# Designing a minibinder against the Lj965 prophage protein

Our target is the Lj965 prophage protein, with this sequence: MRLKDSDLITVYLREPMNTQDDEGYSICGWGDPQPIRMNVQSAGGTVNAQLYGKDIKYIKTCKYQGDLLAEGHGEGFGVCLKVSSSSDPDYKITAIQEFSTHKNVTLERIKRDEQND

The binder we start from, our first baseline, is: SEERRVIRLIRRYMRFYRRGTMTRRRLRRFKRRMRRFGYDFLGDIDDDMSDEDFRRMVDWVMNFFRRYFPDV

Computed backbone of the complex, before any changes:
């Protein structure tokens, strides 16, 4: 399978990393944005939102053909999807599955209140 | 309720998966039934994919539901 450029959007990958606050304490932070191209589809349509609990409606299923993500490398990374690349990511990668021609990548929305604590 | 029917359907096919008896016919039937509940983007695949890609598609589909549905 080959993904056409018209089916792709640019999103920004953010590696999780420990950083330090102004007092030198370690905190969870995000690395510099890395642009990647993905096909992105919602996993939960209108029916899915009615059938699931509070979190499943915020899931994206993506197809990716690059080399920055692989099974075992990229799970837990942030993705800036609907926010600027300089913002904290609004999605995180929860699963990566490799196929012979592409990778399926699952994104789950990060709740804003939890992210800003 | 419709949620209970969806959960029972997922559990039925999860049992096939755990037993190693997910066939191409069973996966095709699962995705057709799940489409009625709005899951038409999950693992829609043709039967002509390689055996290895098929196995990986079964893993992806079933692990998606295991991750997001408790007790399946």

All the structures and binding effects that follow are computed estimates, and it would take experiments to confirm them.

## The end of the binder's third helix

We begin with two replacements in the binder, Y68D and F69N, and predicted affinity is lower. In the baseline, Y68 rests against target I59 and T106 and hydrogen bonds to T94, while F69, in the following loop, lies against target Y52. The new design cannot be placed reliably on the target. Small polar side chains plausibly fail to cover the surface that the two rings occupy.

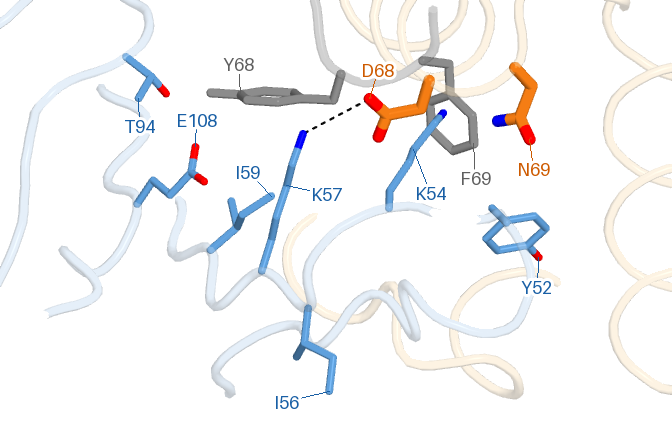
Binder replacements Y68D and F69N, with old side chains in gray, new ones in orange, and target residues including Y52, I59 and T94 in blue. Only one of the repeated predictions is pictured each time, with dashes for its possible hydrogen bonds; a bond that most other predictions lack is treated as absent in the text.

Next come E2P, F64Y and F69Y. Predicted affinity is much lower, again without a dependable bound structure. Binder E2 has no lasting contact to lose, but F64 sits against target A43, I56 and I59, and F69 against target Y52. Added hydroxyls could be costly to bury there, or proline could disturb the first helix.

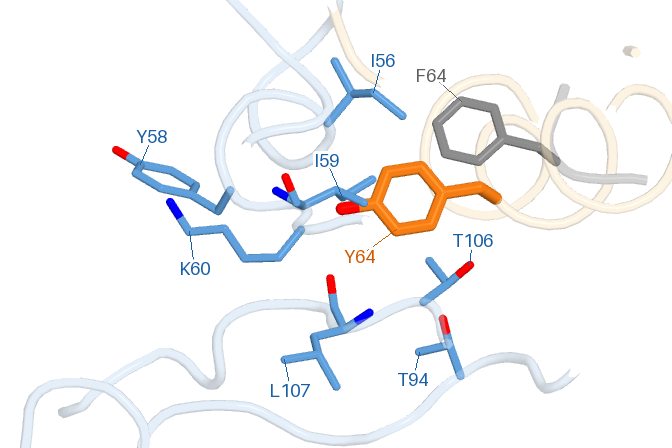
F64Y, overlaid on the baseline's pose, near target I56, I59 and T106.

With E2L and F65Y, predicted affinity is also far lower. Neither original residue steadily touches the target, and the new binding arrangement is uncertain, so contacts offer no explanation. One possibility is that F65 supports the binder's own fold from within the third helix.

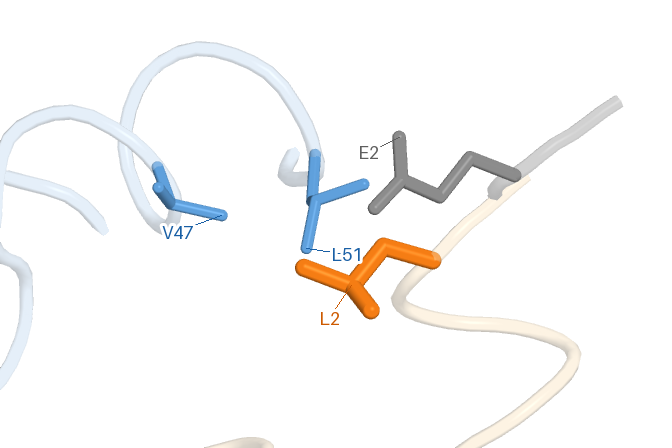
E2L, overlaid on the baseline's pose, with target V47 and L51.

Now take R56M with Y68F: predicted affinity is about the same. Methionine keeps arginine's contact with target F99, and a backbone hydrogen bond to target Q97 replaces the bond to the backbone of E98. Phenylalanine, lacking the hydroxyl, gives up the bond to target T94 and lies against D55, I56 and I59. These exchanges may roughly cancel, and the starting design remains our baseline.

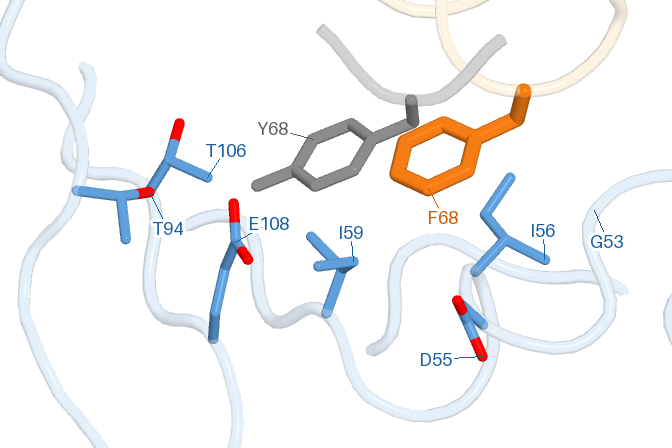
Y68F among target D55, I56, I59 and T94.

## The binder's middle loop and the target's strands

The next design combines G43F and W60F, and its predicted affinity is higher. Binder position 43, in a loop, has no steady target contact before or after. At position 60, on the third helix, the smaller ring meets the same target strand residues as tryptophan: T61, Q97 and N104. Binder D44 also gains a salt bridge to target K63. Either a better ring fit or a less flexible loop could be responsible. Both replacements enter the baseline.

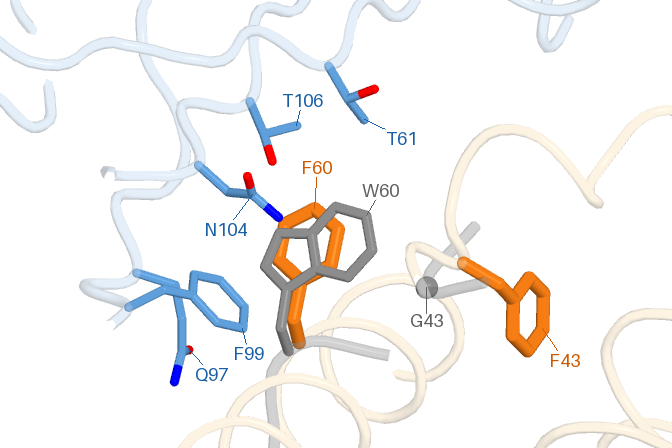
W60F and G43F, shown with target T61, Q97 and N104.

On that background, T21I and Y39L give higher predicted affinity again. Both sit in binder loops. Position 21 stays out of steady contact, and where Y39 leans on target A49 and I56, leucine only grazes I56. The gains appear elsewhere: binder G38 forms a backbone-to-backbone hydrogen bond with target G44, binder F41 reaches target Q41, and binder F69 picks up target Y52. A smaller residue at 39 may let the loop settle closer, though the pair is never separated. We carry both forward.

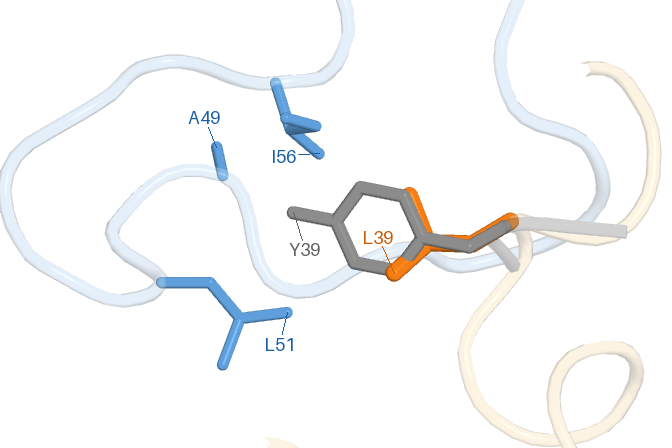
Y39L beside target A49, L51 and I56.

When we make F41L and D44M in the middle loop, predicted affinity is lower. The F41 ring spans target Q41, S42, A43 and T61, whereas leucine holds none of them steadily. Uncharged methionine cannot keep the salt bridge to target K63, and merely brushes K63 and N104. The binder shifts, gaining a salt bridge from its R56 to target E71 but losing the G38 backbone bond and some packing by F60 and F64. This suggests that the loop helps position the third helix.

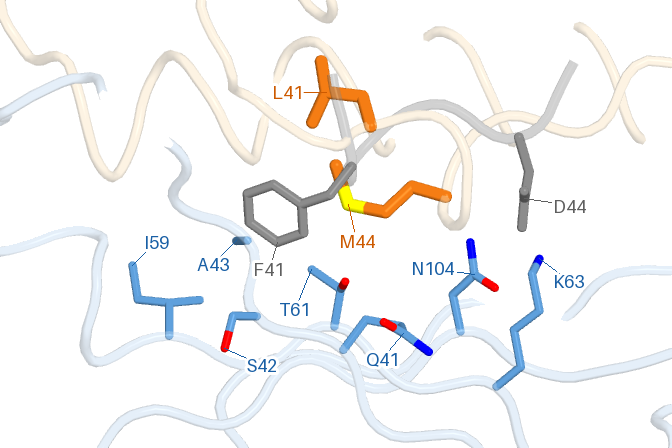
F41L and D44M with target Q41, A43, T61 and K63.

Two histidines, F60H and Y68H, also leave predicted affinity lower. H60 hydrogen bonds to target Q97 but loses T61 and N104. In this baseline, binder Y68 touches target I59 and bonds to T94 and E108; histidine retains only the E108 bond. Hydrogen bonds from smaller, more polar rings apparently do not repay the lost packing.

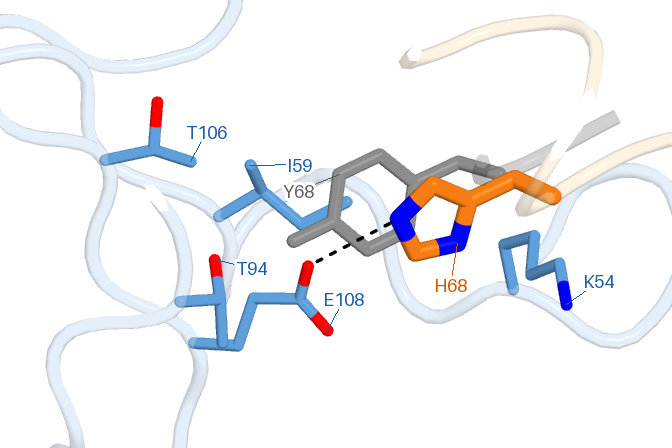
Y68H near target I59, T94 and E108.

For F41Y with D71N, predicted affinity is essentially unchanged. Tyrosine preserves the contacts of F41 and adds a hydrogen bond to the backbone of target A43. Near the binder's tail, asparagine loses the hydrogen bond and packing that D71 has with target Y52. The gain may offset the loss, or both may matter little. We keep neither.

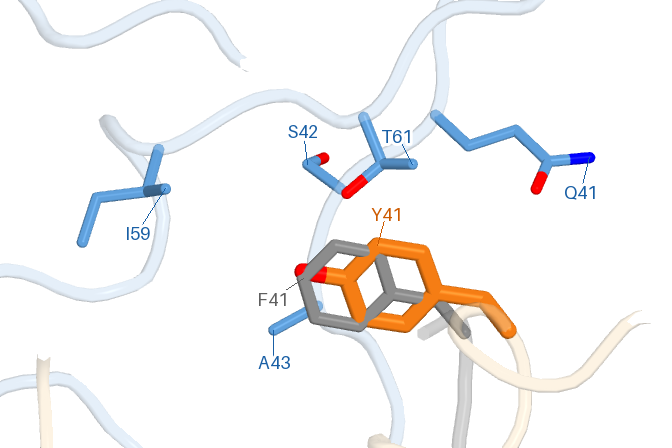
F41Y against target Q41, S42, A43 and T61.

## The third helix, from target F99 to target I59

Our next design carries F37Y, M57E and Y68F, and predicted affinity comes out lower. Position 37, on the binder's second helix, still only skims target V47, and now T46 as well. Glutamate at 57 keeps the contact with target F99. F68 lies against target I56 and I59 but cannot hydrogen bond to T94 or E108, and binder F60 loses target T61. The missing hydroxyl is a candidate cause, although an earlier design containing Y68F shows no net penalty.

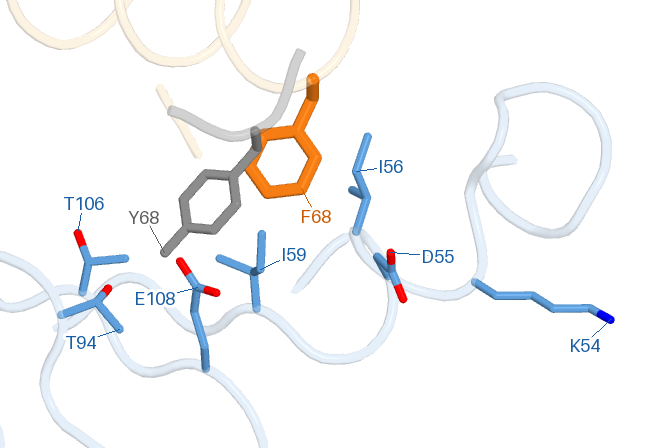
Y68F with target I56, I59, T94 and E108.

Put G38P, R56T and R67Y together, and predicted affinity is much lower. Proline touches target V47, but the backbone bond to target G44 is gone. T56 meets target Q97 as well as F99, and Y67 loses arginine's faint contact with target T94. Binder F41 and F60 also lose some packing. Proline restricts the backbone and has no amide hydrogen, so a distorted loop is a reasonable guess, though any of the three could contribute.

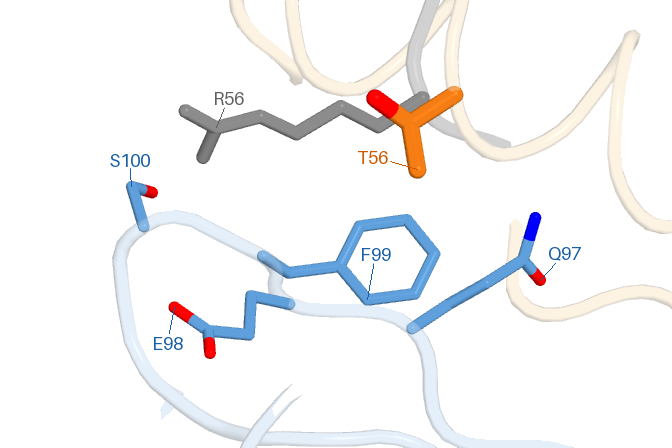
R56T beside target Q97, E98 and F99.

The pair R56M and F60N gives lower predicted affinity. Methionine rests on target F99 just as arginine does. Asparagine behaves like the earlier histidine, bonding to target Q97 while letting go of T61 and N104. Taken together, those designs suggest that this patch prefers a nonpolar ring, even though its own side chains are polar.

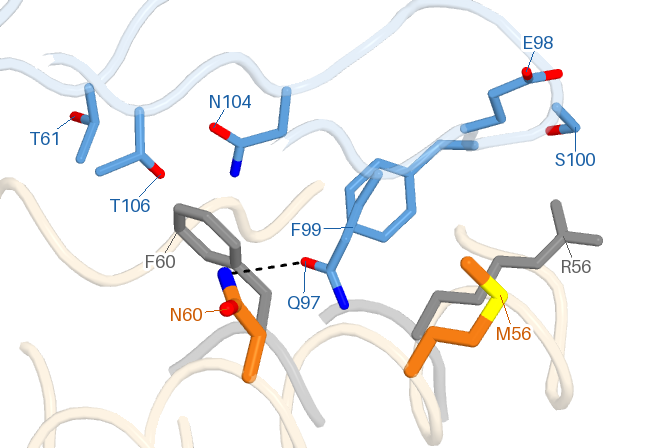
F60N and R56M facing target T61, Q97, F99 and N104.

## The rim near target Y52 and the binder's body

We turn to V6L, M49I and P70K, for which predicted affinity is higher. Position 6, on the first helix, trades a glancing contact with target L51 for one with A49. Loop position 49 has no steady target partner either way, and lysine at 70 lies against target Y52 as proline does. The contacts do not explain the gain, which might come from internal packing or a freer tail. All three join the baseline.

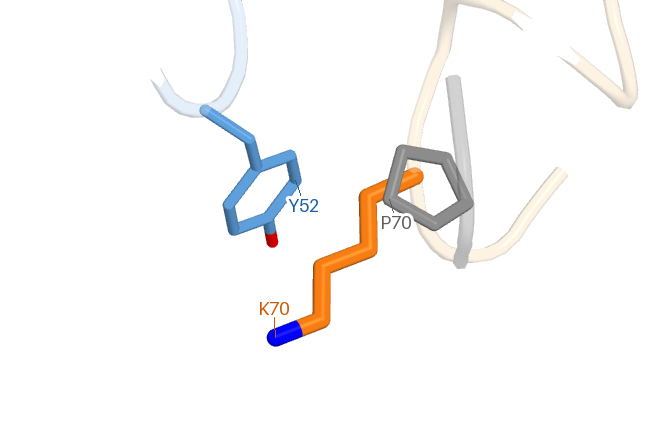
P70K next to target Y52.

After M14L and M57E, predicted affinity stays about level. Position 14, on the first helix, makes no lasting target contact with either side chain. Where M57 rests on target F99, glutamate only brushes F99 and N104, so close packing from this position seems dispensable. The baseline stays as it is.

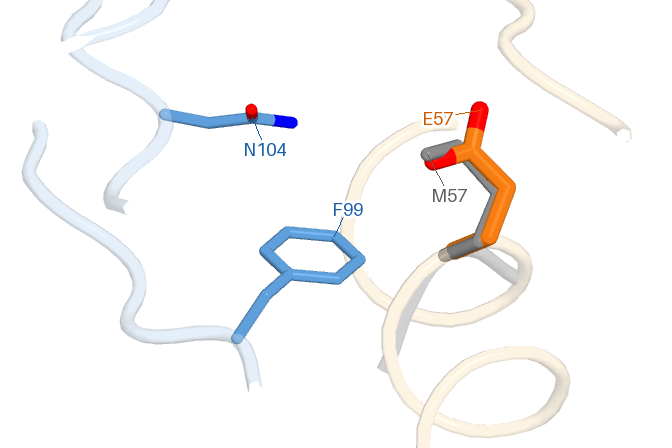
M57E with target F99 and N104.

Then we try Y68D with K70Y, and predicted affinity is far lower. In the baseline, Y68 covers target I59 and bonds to T94, while K70 touches target Y52. No trustworthy pose emerges for the new design. Both designs containing Y68D behave this way, which suggests that a short, charged side chain is poorly suited beside nonpolar I59 and acidic E108 on the target, though neither tests it alone.

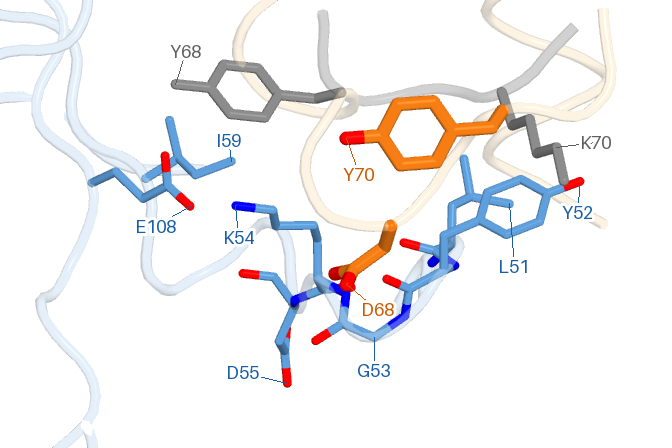
Y68D and K70Y, overlaid on the baseline's pose, near target Y52, I59 and E108.

## Around target Q97 and F99

Here M57E returns, this time with M34F, and predicted affinity is higher. Glutamate again has only light contact with target F99 and N104. Position 34, on the second helix, has no steady target contact before or after, but the salt bridge from binder D44 to target K63 is regained. Since the design pairing M57E with M14L is neutral, M34F is the likelier contributor, perhaps through packing within the binder. We adopt both.

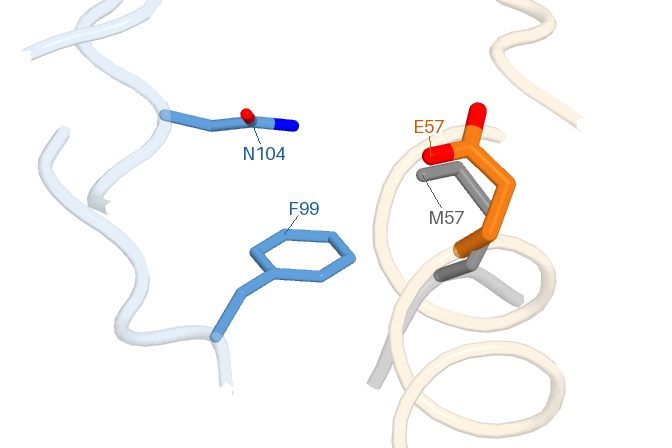
M57E alongside target F99 and N104.

With S1D, F34L and R56K, predicted affinity is much lower. Binder positions 1 and 34 remain without steady target contacts. Lysine stays on target F99 and hydrogen bonds to the backbone of E98 in place of Q97. Despite some new packing on target I56 and F99, binder D44 loses its packing against target M1 and K63, and binder F60 loses target T61. An indirect change in the binder's shape could account for this.

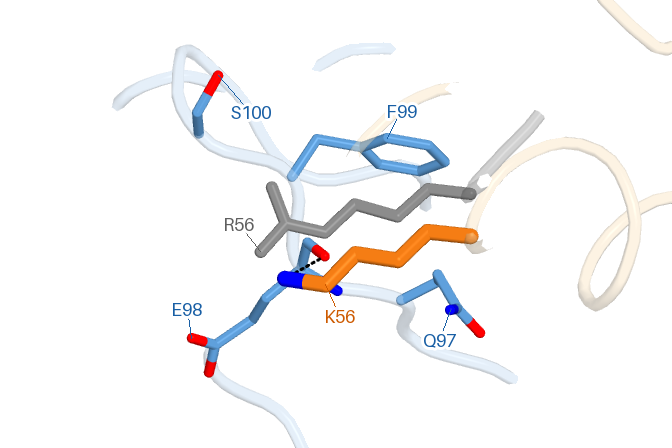
R56K near target Q97, E98 and F99.

Pairing E2Y with R56K leaves predicted affinity about where it is. Tyrosine loses the contact that E2 makes with target L51. Lysine keeps arginine's contacts with target Q97 and F99 and adds a bond to the E98 backbone. It therefore looks tolerable, which points toward S1D or F34L as the source of the preceding drop. Neither E2Y nor R56K is kept.

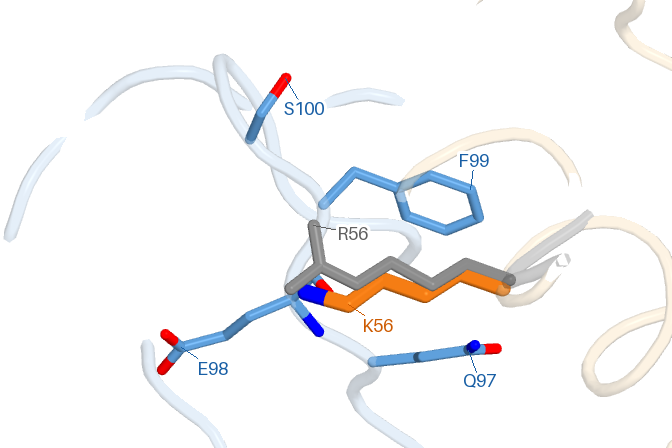
R56K with target Q97, E98, F99 and S100.

## The whole interface

The best design overall carries V6L, T21I, M34F, Y39L, G43F, M49I, M57E, W60F and P70K. Its predicted affinity is much higher than that of the starting design, and its interface is modelled with confidence.

Its sequence is: SEERRLIRLIRRYMRFYRRGIMTRRRLRRFKRRFRRFGLDFLFDIDDDISDEDFRREVDFVMNFFRRYFKDV

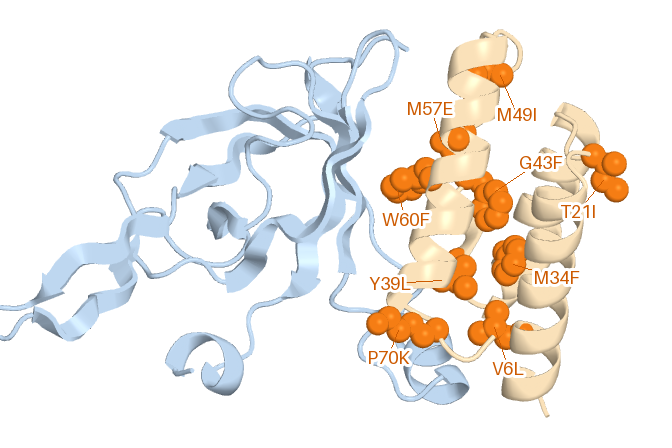
The final complex, with the target in pale blue, the binder in pale orange, and side chains that differ from the start as orange spheres.

So what does this target want? The predictions favor a row of aromatic rings along the binder's third helix: phenylalanine at 60 against target T61, Q97 and N104, phenylalanine at 64 on target I59, and tyrosine at 68, which covers I59 while bonding to target T94 and E108. Binder F69 extends that row to target Y52 and I56. At the helix's other end, binder D53 hydrogen bonds to target S100, and a long side chain at 56 lies on target F99, with lysine or methionine apparently able to stand in for arginine.

In the binder's middle loop, they favor glycine at 38 for the backbone bond to target G44, an aromatic ring at 41 across target Q41 to A43 and T61, and aspartate at 44 opposite target K63. Positions without steady target contact, such as F34, deserve attention too, since every improved design changes at least one.

The predictions disfavor designs that put small polar or charged residues at binder positions 60 and 68, add hydroxyls to the F64, F65 and F69 group, place proline at 38, or strip the loop of its ring and charge. Because the replacements come in combinations, each of these preferences remains an inference.